# Fitting a nanobody to a hydrophobic patch ringed with charges

This site asks a binder to do two things at once: cover helices that expose leucine, methionine and phenylalanine, and live with the acidic and basic side chains around them. Nonpolar groups benefit from leaving water, whereas charged groups pay for it unless they find a partner.

The target is a reverse transcriptase zinc-binding domain-containing protein from Plakobranchidae, possibly just one domain of it, and the binder is a nanobody (VHH). All structures and outcomes here are computed predictions rather than measurements.

Target sequence: MGKTGRAMYRHMNSTKPKDDIRSIPRKDQATIFRLRTEHAPLNQHLNRTNPEHPPMCPLCNHQFETVPHLLLHCPNLQDLRKQLLPTAPDINKTLYSNREQLMKTSTYYFMAMGRRAAAQRPLDY

Starting nanobody: QLQLVESGGGLVQAGGSMRLSCAASRNIGDYLVGWHRQAPGKQRELVAKILRDVTLYADSVKGRFTISRDNTKNTVYLQMNSLKVEDTAVYYCAAYDFDNRRLYWGQGTQVTVSS

Folding the sequences together gives this model.
Amino acid sequence: MGKTGRAMYRHMNSTKPKDDIRSIPRKDQATIFRLRTEHAPLNQHLNRTNPEHPPMCPLCNHQFETVPHLLLHCPNLQDLRKQLLPTAPDINKTLYSNREQLMKTSTYYFMAMGRRAAAQRPLDY
Amino acid sequence: QLQLVESGGGLVQAGGSMRLSCAASRNIGDYLVGWHRQAPGKQRELVAKILRDVTLYADSVKGRFTISRDNTKNTVYLQMNSLKVEDTAVYYCAAYDFDNRRLYWGQGTQVTVSS
Repeated sequence: MGKTGRAMYRHMNSTKPKDDIRSIPRKDQATIFRLRTEHAPLNQHLNRTNPEHPPMCPLCNHQFETVPHLLLHCPNLQDLRKQLLPTAPDINKTLYSNREQLMKTSTYYFMAMGRRAAAQRPLDY
Repeated sequence: QLQLVESGGGLVQAGGSMRLSCAASRNIGDYLVGWHRQAPGKQRELVAKILRDVTLYADSVKGRFTISRDNTKNTVYLQMNSLKVEDTAVYYCAAYDFDNRRLYWGQGTQVTVSS
């Protein structure tokens, strides 16, 4: 059972999703790279360098704001996720994909960041 | 500094149509741009927003309103069809600059829908 499962996993890895990161504009490349390396300026990341910075997602206030939370789980982003991300999304499908999907994932990130900014400072100024 | 100027508002009968324009003083092609509205005695609410070719709408306006942009004119539009008395409000354009983390507002344009 374990060896059979291991062989299936190794075989599946040889068919990794296409990665068109080099075909998209540099601003979007930088965004995708920050998401892949968990260096996007999300609250869990910011809390690691400043413990006074709360790690919670400012949209749902229920979970830490991590890359998987942003892309896959936050209930307050479900409408954007349905519009821009694959069905049954996961990290590989969203961050290691063809040009069209990588552009959608980057656009998703920016739309989410705009919503996040409005939640922290609604109607500011 | 970025200036946003709304235009196209006015008086319209229920069931009618109107197009609002938001002219920006410089290129806003990479900005998140939206239309908000505030009816008398109510809080300002999101109507529609656009980033690149992706749009989102408030449930109350879906199917009736269309947001679009023309980057060659630095202008964002709100096409409003099948207008209702409940759509009466001051409509504001807003643009969010991700690089500078700044939100800019126009002065607003009045839309009045008469029955």

Numbering runs sequentially along each chain, without an antibody scheme. Each step mutates the working design, meaning the best so far, and is compared with it.

## 1. Y96D

What verdict would you give Y96D, in CDR3, for binding the target?

Prediction: Unfavourable; binding goes down sharply. The binder's Y96 rests against target A117, and with aspartate there the nanobody has no reliably modelled position. A short, charged side chain probably cannot replace the ring's broad packing surface. Y96 stays.

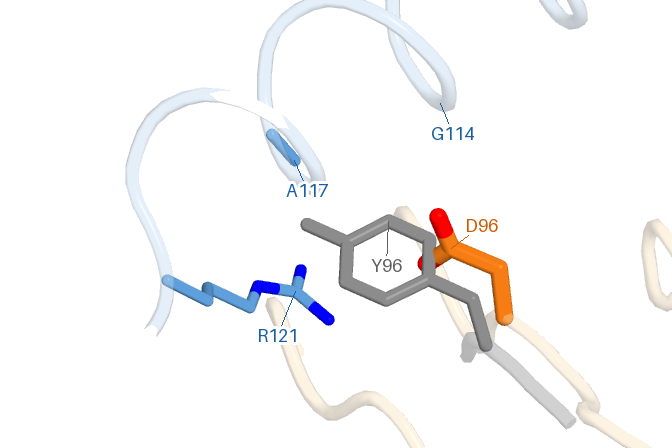
Y96D is shown with the old side chain in gray, the new one in orange and target G114, A117 and R121 in blue. Dashes in these pictures mark polar contacts in a single prediction; the text counts only contacts that most of the models share.

## 2. L51I

Which bin fits L51I, in CDR2: stronger binder, weaker binder, or no change?

Prediction: A much weaker binder. The binder's L51 nestles among target T107, F110 and M111, while the isoleucine variant yields no convincing complex. The two residues match in size and are similarly hydrophobic, so shape is the likely cause: isoleucine branches closer to the backbone. L51 is kept.

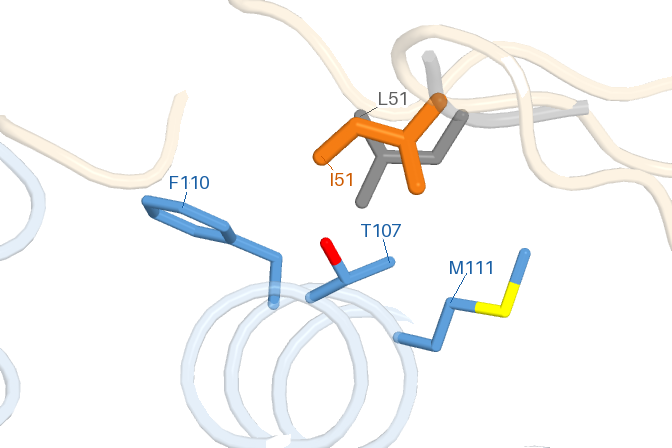
L51I is shown beside target T107, F110 and M111.

## 3. D99A

Should D99A, in CDR3, be considered a gain-of-binding variant?

Prediction: No, it loses a great deal of binding. The binder's D99 forms a salt bridge with target K27. Alanine removes the carboxylate and the docking becomes uncertain, which suggests that this charge pair helps anchor the loop. D99 remains.

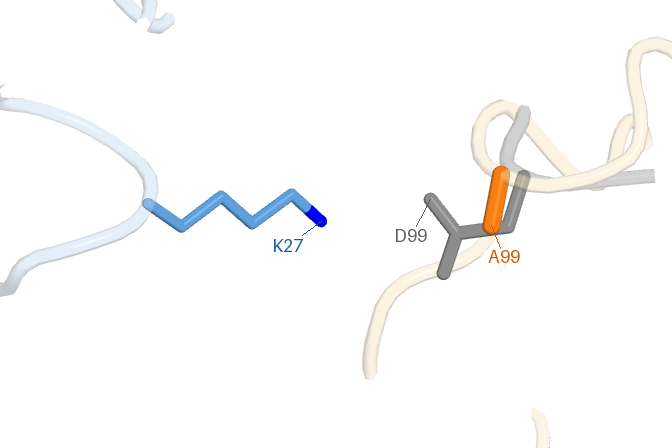
D99A is shown beside target K27.

## 4. L32I

For binding to the target, is L32I, in CDR1, an upgrade or a downgrade?

Prediction: A large upgrade. Leucine lies against target G114, whereas isoleucine meets target M111. Elsewhere, binder R52 gains packing with target F110 and binder Y96 with target G114, although binder T55 loses its backbone hydrogen bond to target Q83.

The altered branching may seat the nanobody better along the helix, outweighing the lost bond. I32 enters the working design.

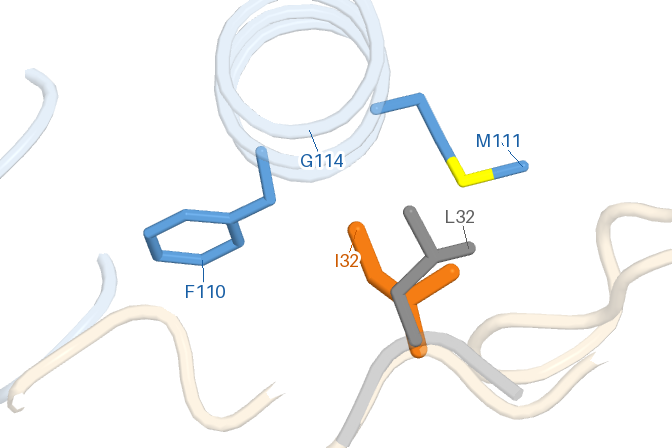
L32I is shown with target F110, M111 and G114.

## 5. I32E

Would you estimate that I32E improves, impairs, or maintains binding?

Prediction: Likely improves. Glutamate keeps the contact with target M111. Binder V54 now reaches that methionine too, binder L103 meets target A118, and the bond from binder T55 to target Q83 returns. Binder K49 loses its contact with M111, but also its close approach to the like-charged target R115.

An acid may ease this crowding of positive charge, though E32 shows no salt bridge to the target. E32 is carried forward.

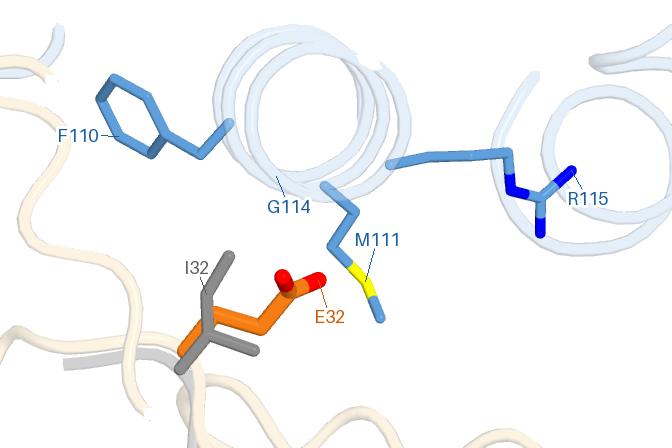
I32E is shown with target F110, M111, G114 and R115.

## 6. E32F

What is your verdict on E32F?

Prediction: Unfavourable; binding falls steeply. Glutamate lies against target M111, but phenylalanine leaves no dependable model of the complex. Although aromatic rings often pair well with methionine, this one may be too bulky, and it also removes the charge. E32 stays.

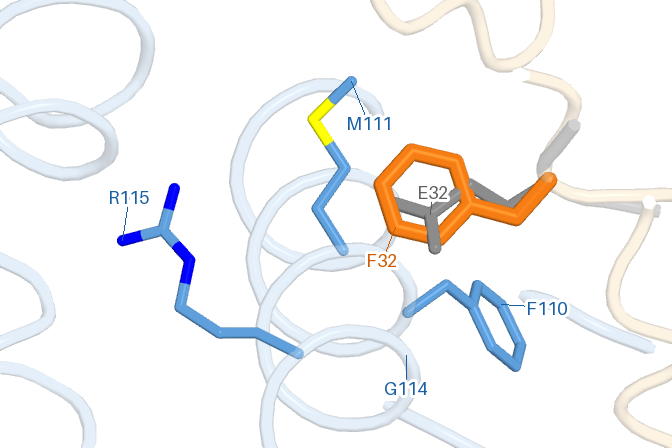
E32F is shown with target F110, M111, G114 and R115.

## 7. V54F

Where would you sort V54F, in CDR2: stronger binder, weaker binder, or no change?

Prediction: A much weaker binder. The binder's V54 touches target L84, T107 and M111. Phenylalanine keeps these and adds target Q83, while binder K49 regains target M111.

The contacts alone do not explain the loss. Perhaps the ring strains a fit that suits valine, since touching more residues need not mean fitting better. V54 is kept.

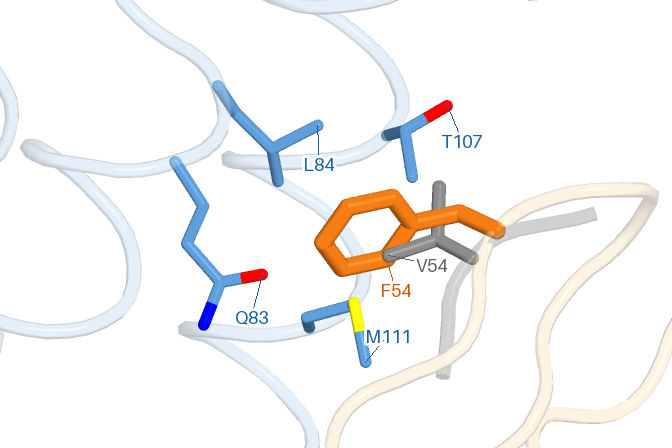
V54F is shown among target Q83, L84, T107 and M111.

## 8. L56D

Does L56D, in CDR2, count as a gain-of-binding mutation?

Prediction: No, it loses binding heavily. Leucine covers target L80. Aspartate trades that for a salt bridge with target R115, but also sits near the negative target D79. Binder E32, T55 and Y96 lose their respective contacts with target M111, Q83 and M113, while binder K49 picks up M111.

Repulsion and lost packing plausibly cost more than the bridge returns. L56 remains.

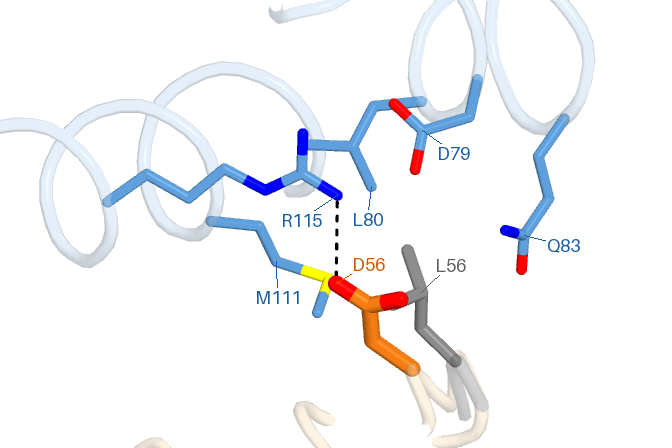
L56D is shown with target D79, L80, Q83, M111 and R115.

## 9. R52E

Is R52E, in CDR2, an upgrade or a downgrade for binding?

Prediction: A severe downgrade. The binder's R52 forms a salt bridge with target D28, hydrogen-bonds to target T107 and leans on target F110. The glutamate variant cannot be placed with confidence. It presumably loses these interactions and brings a negative charge toward D28. R52 stays.

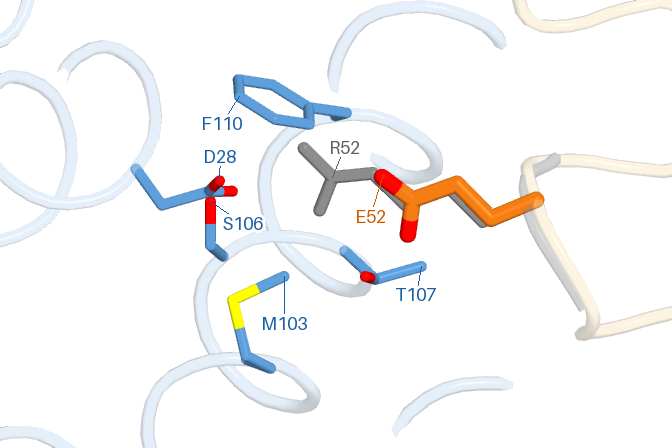
R52E is overlaid on the earlier design's pose, with target D28, M103, S106, T107 and F110.

## 10. L103E

Do you expect the binder's CDR3 mutation L103E to improve, impair, or maintain binding?

Prediction: Likely improves. Leucine contacts target A117 and A118, whereas glutamate forms a salt bridge with target R121. Binder K49 gains packing against target M111, while binder E32, R52 and Y96 lose packing against target M111, F110 and M113, respectively.

Alanines offer leucine little surface, so the charge pair may be worth more, even with those losses. E103 joins the working design.

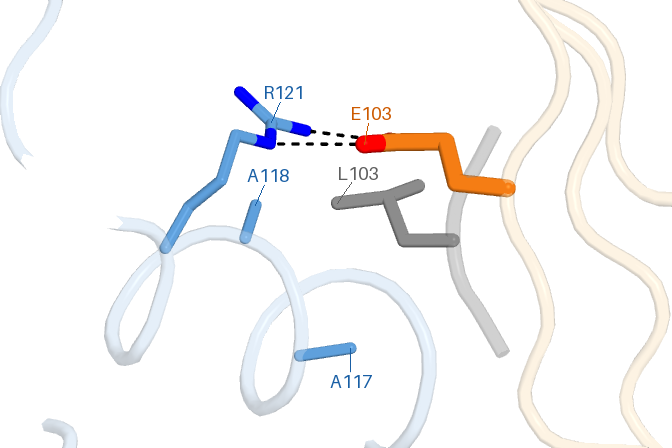
L103E is shown with target A117, A118 and R121.

## 11. R52Y

What verdict does R52Y deserve?

Prediction: Unfavourable; binding drops a long way. Arginine bonds with target D28 and T107, and with tyrosine no trustworthy arrangement emerges. Tyrosine can donate a hydrogen bond, but probably cannot replace arginine's charge and flexible reach. R52 is retained.

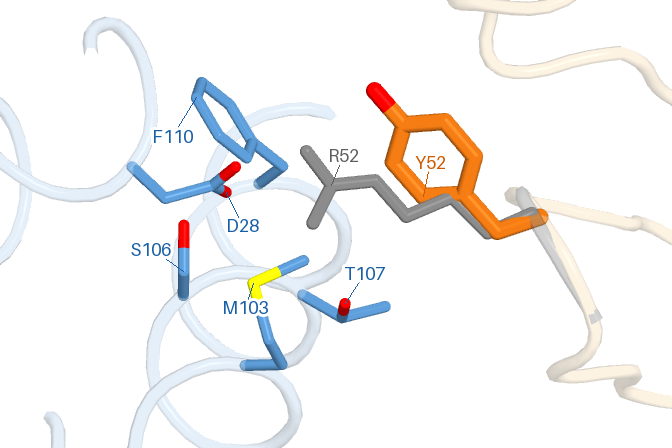
R52Y is overlaid on the earlier design's pose, with target D28, M103, S106, T107 and F110.

## 12. D30E

Does D30E, in CDR1, give a stronger binder, a weaker binder, or no change?

Prediction: Essentially no change. Aspartate only grazes target K27, and so does glutamate. The charge is preserved and the extra length apparently adds nothing useful. The working design keeps D30.

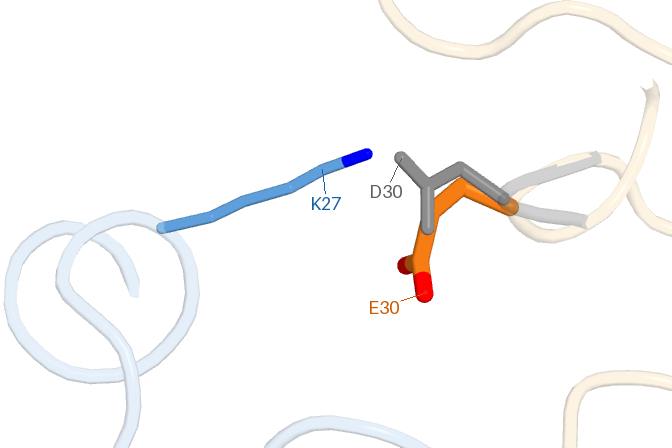
D30E is shown beside target K27.

## 13. D53E

Should D53E, in CDR2, be considered a gain-of-binding variant?

Prediction: No, binding is about the same. Neither acid makes a lasting contact with the target, which probably explains why this swap matters so little despite its closely engaged neighbours. D53 stays.

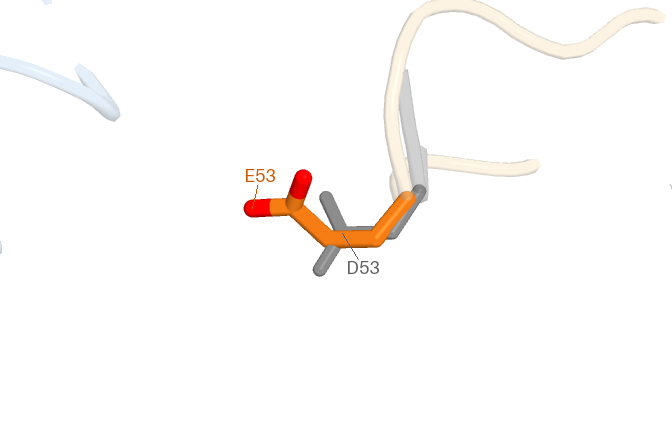
D53E is shown with no target residue near enough to draw.

## 14. E32V

For binding, is E32V an upgrade or a downgrade?

Prediction: A large downgrade. In the working design, E32 only brushes target M111 and G114. Valine settles against M111 as binder K49 loses it, while binder R52 gains target F110 and binder F98 gains target Y109.

The added packing does not account for the decline. Glutamate may contribute more through its charge than through direct contact. E32 is kept.

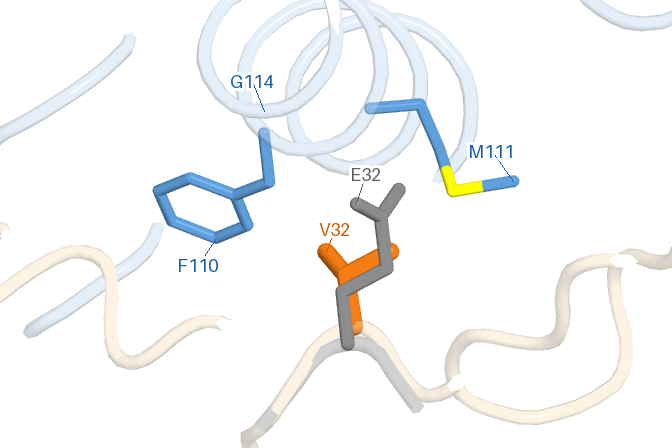
E32V is shown with target F110, M111 and G114.

## 15. E32F

With E103 now in the binder, would you estimate that E32F improves, impairs, or maintains binding?

Prediction: Likely impairs, and greatly. Glutamate's light touch on target M111 and G114 gives way to a complex that cannot be modelled reliably. As in step 6, bulk and lost charge are plausible causes. E32 remains.

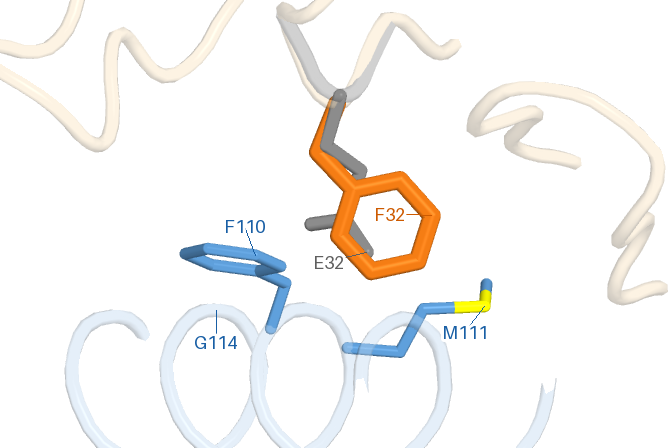
E32F is overlaid on the earlier design's pose, with target F110, M111 and G114.

## 16. V54W

What verdict would you give V54W?

Prediction: Unfavourable; binding goes far down. Valine fits against target L84, T107 and M111, but the tryptophan variant finds no convincing placement. Together with V54F, this suggests a space too tight for aromatic rings. V54 stays.

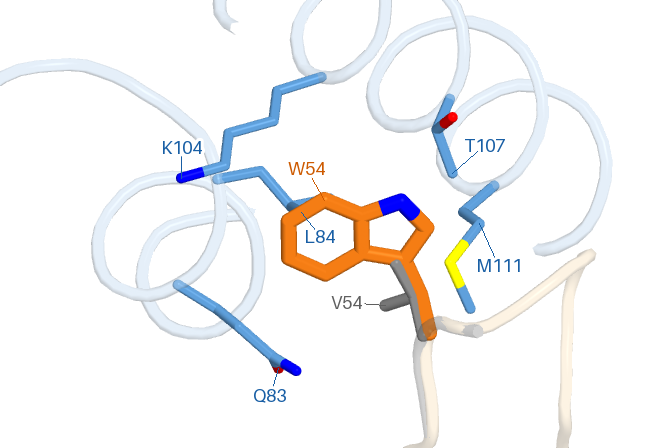
V54W is overlaid on the earlier design's pose, with target Q83, L84, K104, T107 and M111.

## 17. R52I

Which bin takes R52I: stronger binder, weaker binder, or no change?

Prediction: A much weaker binder. Isoleucine's side chain can make neither arginine's salt bridge to target D28 nor its hydrogen bond to target T107, and the bound arrangement becomes uncertain. Acidic, aromatic and aliphatic replacements all fare badly, pointing to a need for a long, positive side chain. R52 is kept.

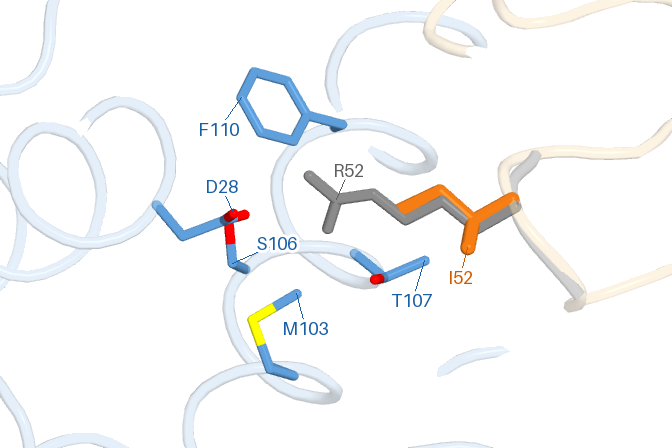
R52I is overlaid on the earlier design's pose, with target D28, M103, S106, T107 and F110.

## 18. T55S

Is T55S, in CDR2, a gain-of-binding mutation?

Prediction: No, it is roughly neutral. Threonine and serine both make the backbone hydrogen bond to target Q83, so threonine's methyl group appears dispensable. The working design retains T55.

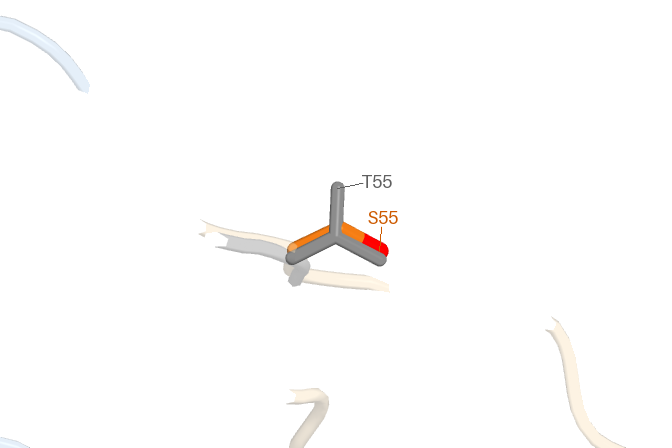
T55S is shown with no target residue near enough to draw.

## 19. D99F

Is D99F an upgrade or a downgrade for binding?

Prediction: A downgrade. Aspartate's salt bridge with target K27 is replaced by ring packing against target K27 and F110. Binder D30 now bridges to K27, and binder F98 gains target Y109.

These contacts may partly compensate, which would explain a milder loss than D99A causes in the starting design. D99 stays.

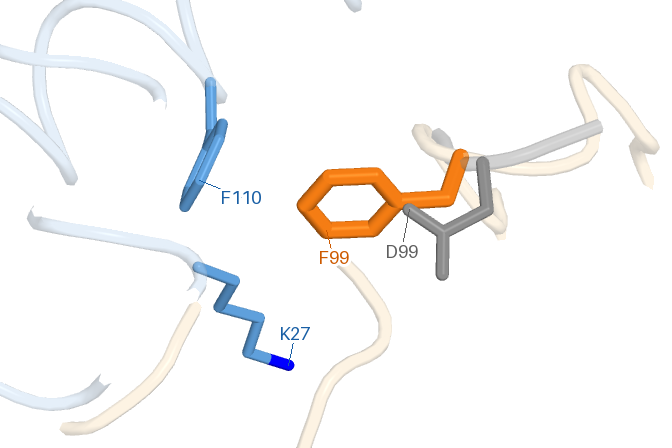
D99F is shown with target K27 and F110.

## What this target wants from a binder

The best design overall carries L32E, reached by way of isoleucine, and L103E. It has a confidently modelled interface and is predicted to bind far better than the starting nanobody.

Final sequence: QLQLVESGGGLVQAGGSMRLSCAASRNIGDYEVGWHRQAPGKQRELVAKILRDVTLYADSVKGRFTISRDNTKNTVYLQMNSLKVEDTAVYYCAAYDFDNRREYWGQGTQVTVSS

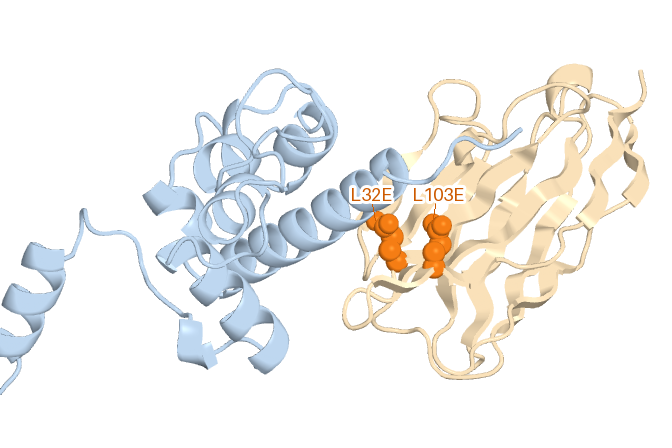
The whole final complex is shown with the target in pale blue, the binder in pale orange and the side chains that differ from the start as orange spheres.

The predictions favour a closely fitted aliphatic core in CDR2: L51 against target T107, F110 and M111, a small V54 against target L84, T107 and M111, and L56 against target L80 and M111. CDR3 adds aromatic cover, with Y96 over target G114 and A117, and F98, which no step mutates, over target F110 and M113.

Around that core they favour complementary charges, pairing binder R52 with target D28, binder D99 with target K27, and binder E103 with target R121. Glutamate is also the preferred residue of those tried at binder position 32, despite little direct contact. Conservative swaps at binder positions 30, 53 and 55 make little predicted difference.

In the binder, the predictions argue against aromatic bulk at 32 or 54, isoleucine's branching at 51, aspartate at 56 or 96, and giving up the charge at 52 or 99. They favour matching each spot's shape and charge over simply adding contacts.